# Side-chain changes in a minibinder against a galectin

Target, a galectin: MLAWQEGACTILLQLLISPCAWVPAAGGSQDPCCIYYRRVAALSCPGRGGPVCTNLGLKPGQRLTVKGTIPPNAKSFVMNLGKDSTHLGLHFNPRFDAHGDVNTIVCNSKKVEEWGAEQRETVFPFQKGTPTEVTFSINPSDVTVHLTGHQFTFPNRLGLSVFDYFDTHGDFTLQSISWE

Starting minibinder, 72 residues: MADAKIKEVIIHQKGSKNEIRIFPSSSERSTITIDAVESEDGKILKFEASIDGREYEFEASDDSISVTIEFE

Structure prediction before any mutation:
């Protein structure tokens, strides 16, 4: 199911869950075997706004890296990581000049329609018009955000055991998303 | 970041120098899924990818993968 939202759009794509299926064993075996389909990743590009990644299956020890370029006239951008579009374990919002903030990273969590308490970072290692890399490392009780020359943690307030969802939008020209 | 368009999907199996590169011909509304096909004991037999309804199949050489999606 595709969902299209707002101009710097956050779009959720929930694709098919593969059922267990019987497959004849390769090499001429006569015994059927049960095979299982496990969704490793799903991504949609909504035609407007940034891409939406689902089924990422990110667990402690894994990480997601986003590379891109900040436009020279950037005001702010957003990267969301969580369970789904309504359960954000981390809303990561660097603000160059937005919502009354200047050069401030604002992080929060969201559960359904309710935002948690904002966490504001005192270091802002972003520059307009430059290439930028952000890495999110999943830990048991928090997420480490790795930036150029700086890192910080954000607590896993929602108690997520798996981070399946990522989206991004705003003033960030996306070049790649990778995870392992 | 209007109009993010997928240029390439790169699938790398851990411990291998080989990469699987997929160049979708899709427009702005690309959809990508990647599934592992596992045996009952958890051995990965192959990977299957669907990109805009086109099916791709890859032999498994390792139990884990990393995925990179590059945009234009």
């Amino acid at each position: 199911m595709l969902a299209w939202q707002e101009g710097a759009c956050t779009i959720l794509l929930q694709l098919l869950i593969s059922p267990c299926a019987w497959v004849p064993a390769a090499g001429g075996s006569q015994d059927p075997c049960c095979i299982y389909y496990r969704r490793v990743a799903a991504l949609s590009c909504p035609g407007r706004g940034g891409p939406v990644c689902t089924n990422l299956g990110l667990k402690p020890g894994q990480r997601l890296t986003v590379k891109g370029t900040i436009p020279p006239n950037a005001k702010s951008f957003v990267m969301n990581l969580g369970k789904d579009s309504t359960h954000l374990g981390l809303h990561f919002n660097p603000r160059f000049d937005a919502h009354g903030d200047v050069n401030t990273i604002v992080c929060n969590s969201k559960k359904v329609e309710e935002w948690g308490a904002e966490q504001r970072e005192t270091v802002f290692p972003f520059q307009k018009g430059t290439p930028t890399e952000v890495t999110f490392s999943i830990n048991p009780s928090d997420v480490t955000v790795h930036l150029t020359g700086h890192q910080f943690t954000f607590p896993n307030r929602l108690g997520l055991s798996v981070f399946d969802y990522f989206d991004t939008h705003g003033d960030f020209t996306l070049q790649s998303i990778s995870w392992e | 970041m209007a109009d993010a368009k997928i240029k390439e999907v790169i699938i790398h199996q851990k411990g291998s120098k080989n990469e699987i590169r997929i160049f979708p011909s899709s427009s702005e509304r690309s959809t990508i899924t990647i599934d592992a096909v596992e045996s009952e004991d958890g051995k990965i037999l192959k990977f299957e990818a669907s990109i805009d309804g086109r099916e791709y199949e890859f032999e498994a050489s390792d139990d884990s993968i990393s995925v990179t999606i590059e945009f234009e």

All structures and effects on binding described here came from computational prediction, and none was measured in a laboratory.

In the starting model, two binder strands paired with target strands through backbone hydrogen bonds. Strand 3 ran along target Y36 to L43, where binder D35 and E38 formed salt bridges with target R39 and R38, respectively. Strand 6 ran along target Q175 to W179, presenting binder V67, I69 and F71 to a largely hydrophobic surface. Each mutant was made from the running best, initially the starting design, and compared with it.

## M1Y+I34V+D35S+E40Q

The predicted change in binding for M1Y+I34V+D35S+E40Q was a large decrease. Binder M1 had only grazed target G170, but I34 had packed against target V40, D35 had paired with target R39, and the E40 backbone had bonded to target C34. The mutant could not be placed reliably. Losing a charge and some hydrophobic bulk from strand 3 may have contributed, although no single mutation could be blamed.

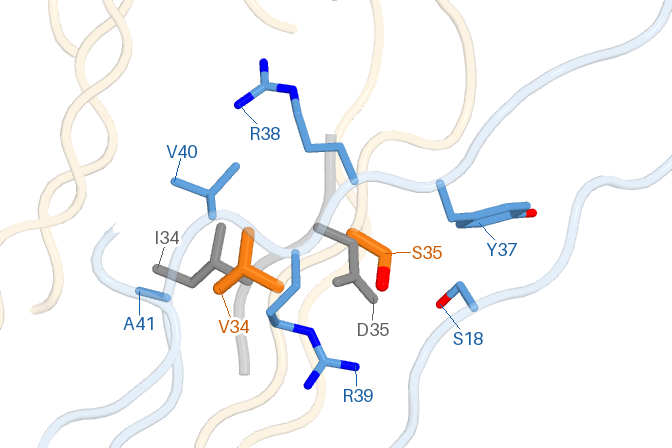
I34V and D35S laid onto the earlier pose, with old side chains in gray, new ones in orange and target residues, including R39 and V40, in blue. Here and below, any dashes link polar atoms that lie close in one sampled model; a bond that most other predictions lack is treated as absent in the text.

## S30Y

In terms of predicted binding, S30Y left the binder on par with the running best. This loop position kept its backbone hydrogen bond to target C45, and the tyrosine added packing there. Binder I34 gained contact with target A41, while binder I6 lost target C45, so gains and losses may have cancelled. The mutation was not kept.

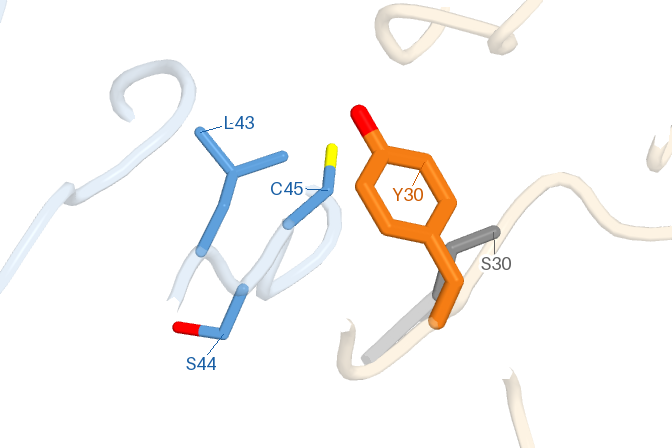
S30Y beside target L43, S44 and C45.

## F71N

F71N was expected to weaken binding greatly. The phenylalanine, in strand 6, had rested against target P51 and the stretch from L174 to I177. With asparagine, no dependable complex emerged. A small polar amide was probably a poor substitute for a ring covering proline, leucine and isoleucine.

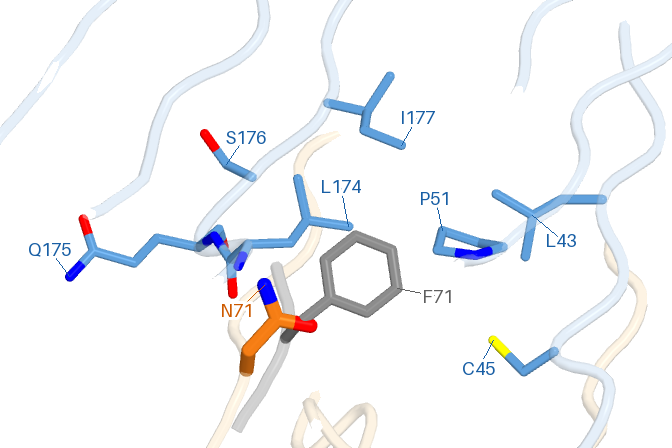
F71N laid onto the earlier pose, near target P51 and L174 to I177.

## I32F

For I32F, the computed change in binding was a large increase, and this mutant became the running best. The strand 3 residue kept its backbone hydrogen bond to target L43 but no longer packed against it. Instead, binder F71 reached target L43 and binder I34 reached target A41, while binder I6 and R29 lost contact with target C45 and W4, respectively. The ring may therefore have acted indirectly, by settling neighboring side chains against the target.

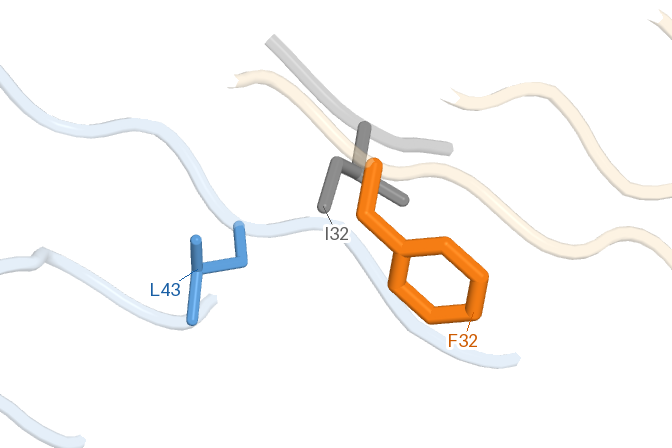
I32F beside target L43.

## K14R

As modelled, K14R made the binder inferior to the running best at binding the target. Neither lysine nor arginine made a lasting target contact from this loop, and both carried a positive charge. The contacts did not explain the loss.

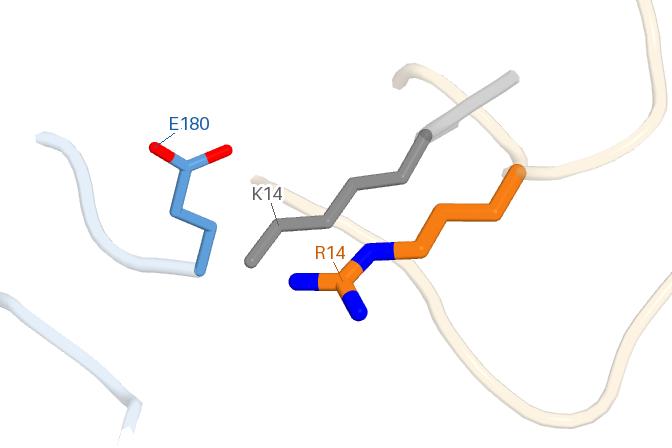
K14R shown with target E180.

## L45Y

L45Y was expected to weaken binding severely. The leucine, in strand 4, had only brushed target I35, and the tyrosine mutant had no trustworthy placement. Its larger ring or its hydroxyl, which is costly to bury without a partner, might have been responsible; this mutant alone could not distinguish them.

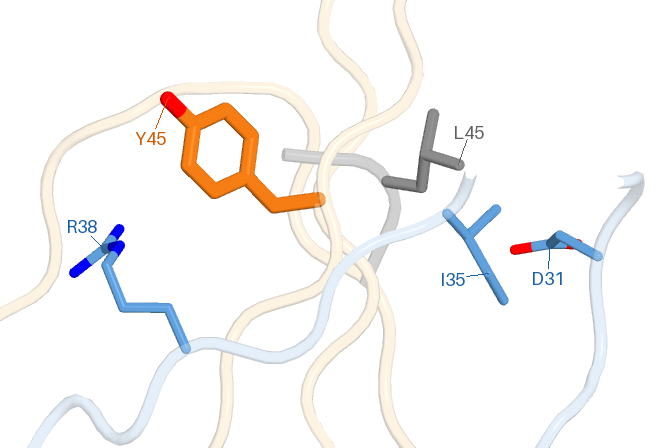
L45Y laid onto the earlier pose, with target D31, I35 and R38.

## D3W+E38M

The predicted effect of D3W+E38M on binding was a decrease. Binder loop residue D3 had packed against target G47, whereas tryptophan merely skimmed G47 and G49. In strand 3, methionine kept the backbone bond to target Y36 and packed against Y36 and R38, but could not replace the salt bridge to R38. Binder I6 also lost target L43. The missing charge pair was a plausible cause, though the mutations were not separated.

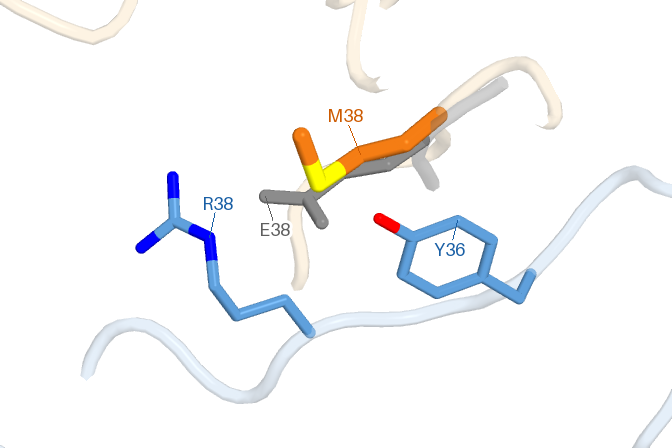
E38M beside target Y36 and R38.

## F71W

In predicted binding, F71W left the binder far below the running best. The phenylalanine had been nestled among target L43, P51 and L174 to I177, and with tryptophan the binder found no reliable position. Aromatic character alone was apparently insufficient, and the double ring was probably too large for this hollow.

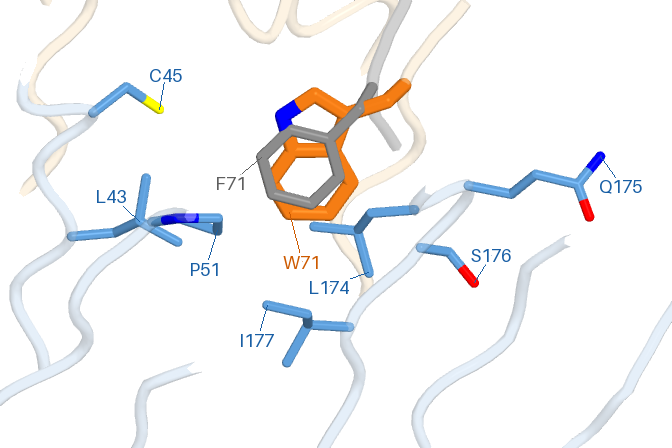
F71W laid onto the earlier pose, among target L43, P51 and L174 to I177.

## I69L

I69L was expected to weaken binding sharply. Yet leucine preserved this strand 6 position's packing against target L43 and W179 and its backbone bond to I177. Elsewhere, binder F32 gained target W179 and binder I6 lost target L43. These modest shifts hardly explained so large a loss. One possibility was that the position favored a β-branched side chain, a shape well suited to strands.

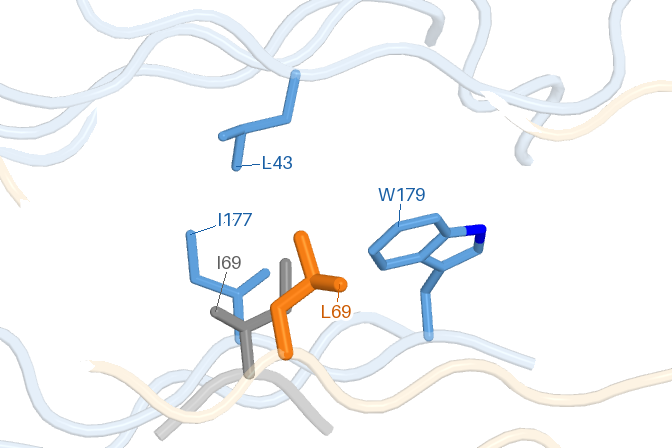
I69L with target L43, I177 and W179.

## D3E

The computed change in binding for D3E was essentially nil. Glutamate packed against target G47 as aspartate had, suggesting that this loop had room for a longer acid but nothing to gain from it. The running best kept D3.

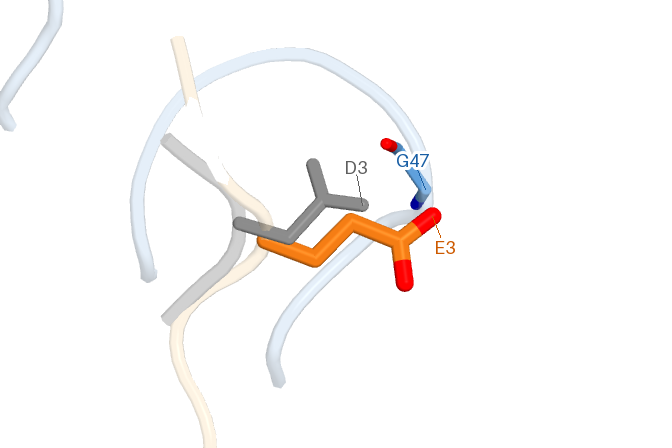
D3E beside target G47, with the old binder laid onto the new pose.

## I69D

For binding the target, I69D was predicted to be far inferior to the running best. Isoleucine had lain against target L43 and W179, and the aspartate mutant yielded no credible complex. Holding the old position would presumably have meant stripping water from a carboxylate between two hydrophobic side chains.

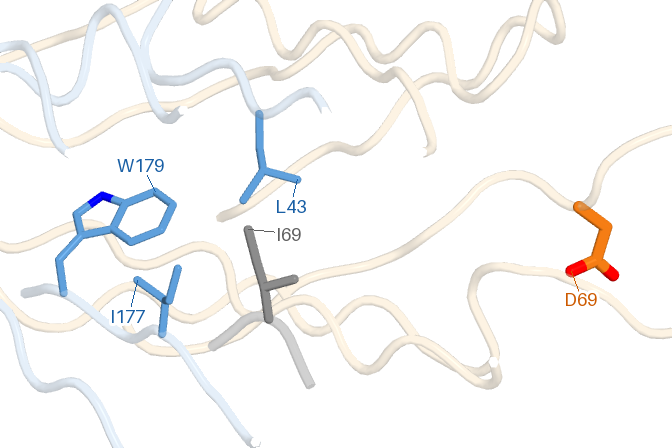
I69D laid onto the earlier pose, with target L43, I177 and W179.

## A2S+R29V+V37L+F71L

A2S+R29V+V37L+F71L was expected to weaken binding greatly. Binder position 2 had no stable contact either way, position 29 lost faint contacts with target C45 to G47, and position 37 still packed against target I35 and Y37. Binder L71 kept target L174 and Q175 and, like binder A4, gained C45, but it gave up target L43, P51, S176 and I177. Poorer filling of that hollow seemed the likeliest cause, although F71L was not tested alone.

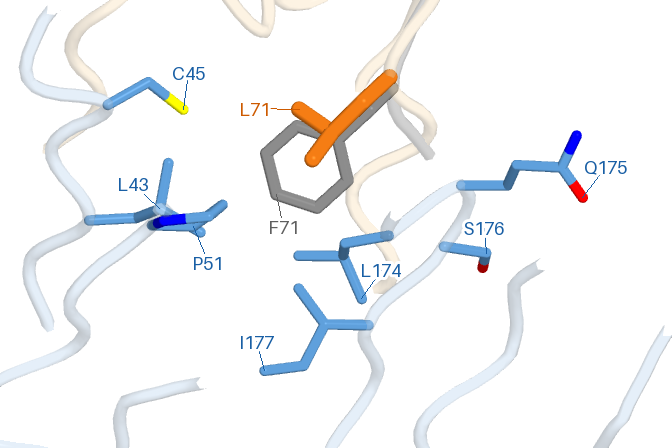
F71L among target L43, C45, P51 and L174 to I177.

## A4F+A36L+E48R+I69D

The modelled change in binding for A4F+A36L+E48R+I69D was a large decrease, and the binder's position was uncertain. Previously, binder A4 had grazed target C45 and P51, E48 had grazed target Y37, and the A36 backbone had bonded to target R38. I69D, facing target L43 and W179, had been damaging enough alone, so little could be learned about its companions.

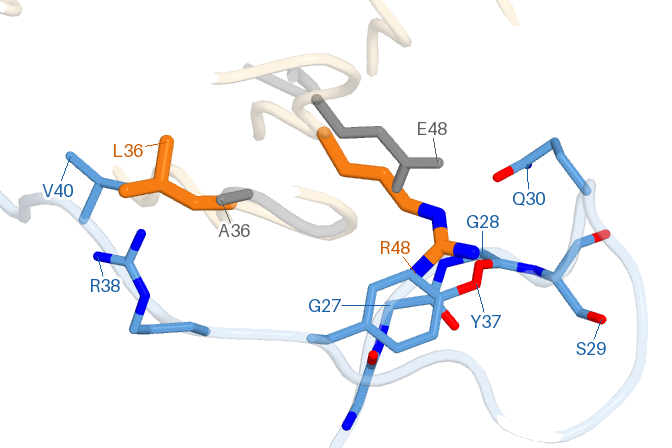
A36L and E48R laid onto the earlier pose, with target residues including Y37, R38 and V40.

## D35I

In terms of computed binding, D35I made the binder far inferior to the running best. The aspartate's salt bridge and packing with target R39 gave way to glancing contacts with R38, R39 and V40. The binder shifted, and its T31 and T33 lost target S44 and R39, respectively. The charge pair had probably helped hold strand 3 in place.

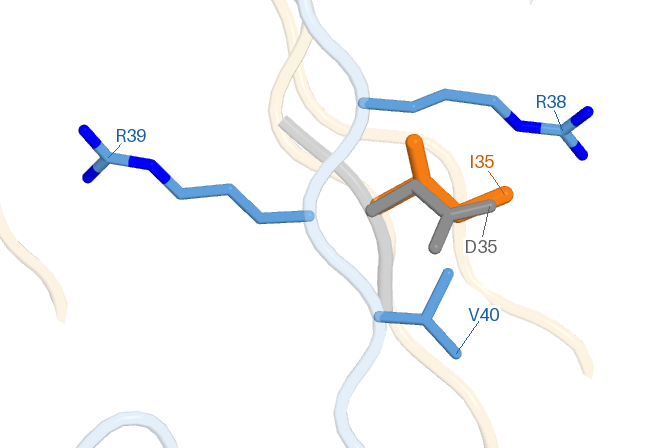
D35I beside target R38, R39 and V40.

## V67I

V67I was expected to improve binding, and it joined I32F in the running best. Both residues made a backbone hydrogen bond from strand 6 to target W179 and packed against it. No new partner appeared, but the extra carbon may have covered the indole more fully while preserving β-branching.

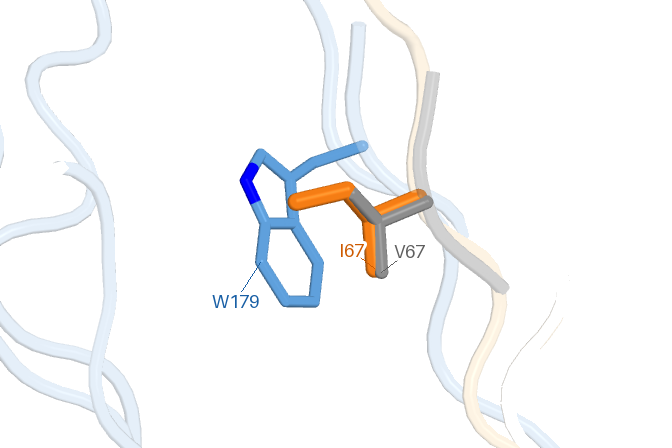
V67I beside target W179.

## A36Y+V37L+E38V+I69S

The predicted effect of A36Y+V37L+E38V+I69S on binding was a large decrease, with no reliable arrangement of the complex. Binder residues 36 to 38 had lain along target I35 to R38, and binder I69 against target L43 and W179. The mutant removed the acid paired with target R38 and offered a small polar serine to a hydrophobic patch. Either change could have hurt, as could the added bulk in strand 3.

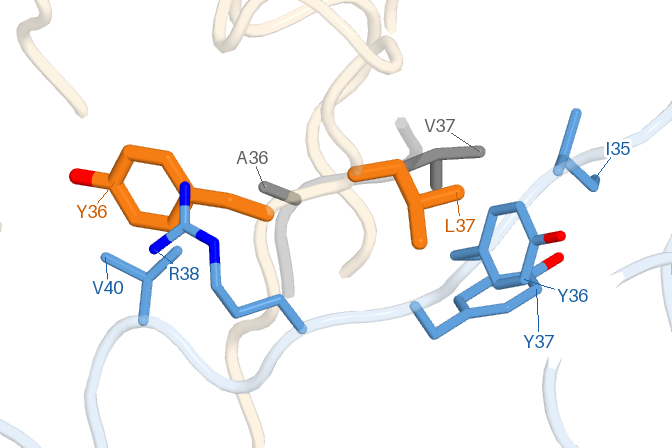
A36Y and V37L laid onto the earlier pose, with target I35 to R38 and V40.

## S39D+E55I

In predicted binding, S39D+E55I made the binder superior to the running best, and both mutations were carried forward. Binder loop position 39 only brushed target C34 and Y36 before and after, and position 55, in strand 5, had no persistent target contact. Binder F32 gained packing against target L43, while binder E40 lost its backbone bond to target C34. The contacts neither explained the gain clearly nor assigned it to one mutation.

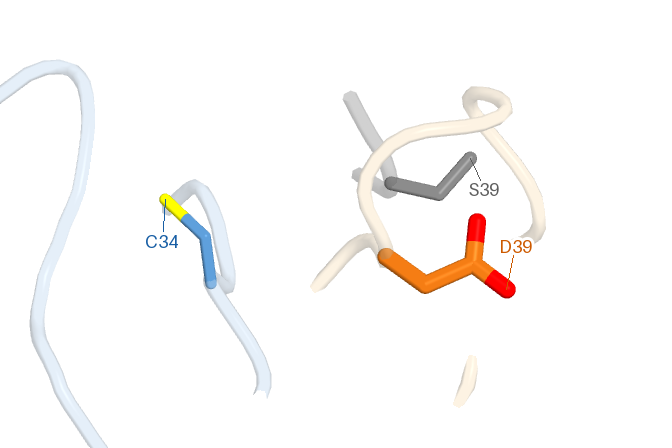
S39D near target C34.

## I34L+L45F+I69V+E70R

I34L+L45F+I69V+E70R was expected to improve binding, and it became the running best. Binder L34 kept its backbone bonds to target V40 and A41 but packed only against V40. Binder F45 packed against target I35, which leucine had only grazed, suggesting that tyrosine's earlier problem was its hydroxyl, although the surrounding sequence now differed. Binder V69, still hydrophobic and β-branched, retained isoleucine's contacts, and R70, like glutamate, only skimmed target Q175 and S176.

Elsewhere, binder D63 gained a salt bridge with target R38, binder D39 and F71 reached target P32 and C45, respectively, and binder A4 lost target P51. The improvement could be credited only to the set.

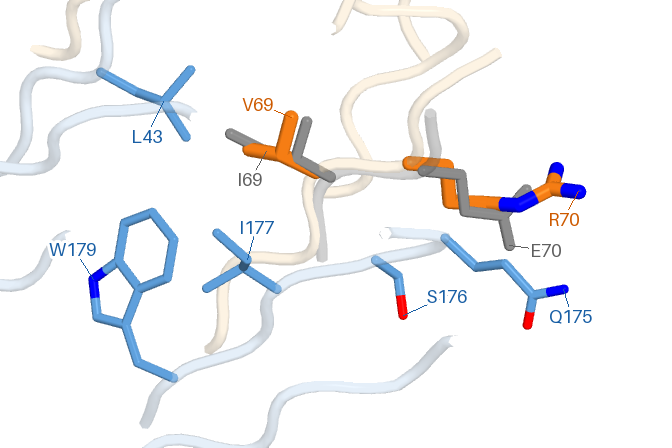
I69V and E70R with target L43, Q175 to I177 and W179.

## The final design and its site

The best design overall carried I32F+I34L+S39D+L45F+E55I+V67I+I69V+E70R. It was predicted to bind far better than the start, with a confidently modelled interface.

Final sequence: MADAKIKEVIIHQKGSKNEIRIFPSSSERSTFTLDAVEDEDGKIFKFEASIDGRIYEFEASDDSISITVRFE

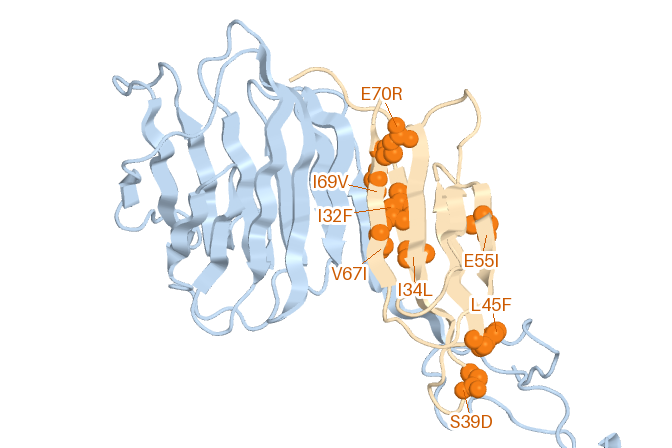
The whole final complex, with the target in pale blue, the binder in pale orange and side chains that differ from the start as orange spheres.

The predictions favored two binder strands paired with the target's backbone, each with its own chemistry. On strand 3, they favored aspartate at 35 opposite target R39, probably an acid at 38 opposite target R38, and phenylalanine at 32. Hydrophobic residues at binder positions 34, 37 and 45 covered target V40, Y37 and I35. On strand 6, they favored isoleucine at 67 against target W179, isoleucine or valine at 69 against target L43 and W179, and phenylalanine at 71 in the hollow by target P51 and L174.

The changes to avoid in the binder, by the same predictions, were removing the acids that met the target's arginines, placing leucine or a polar residue at 69, making 71 larger or smaller, and introducing tyrosine at 45 or arginine at 14.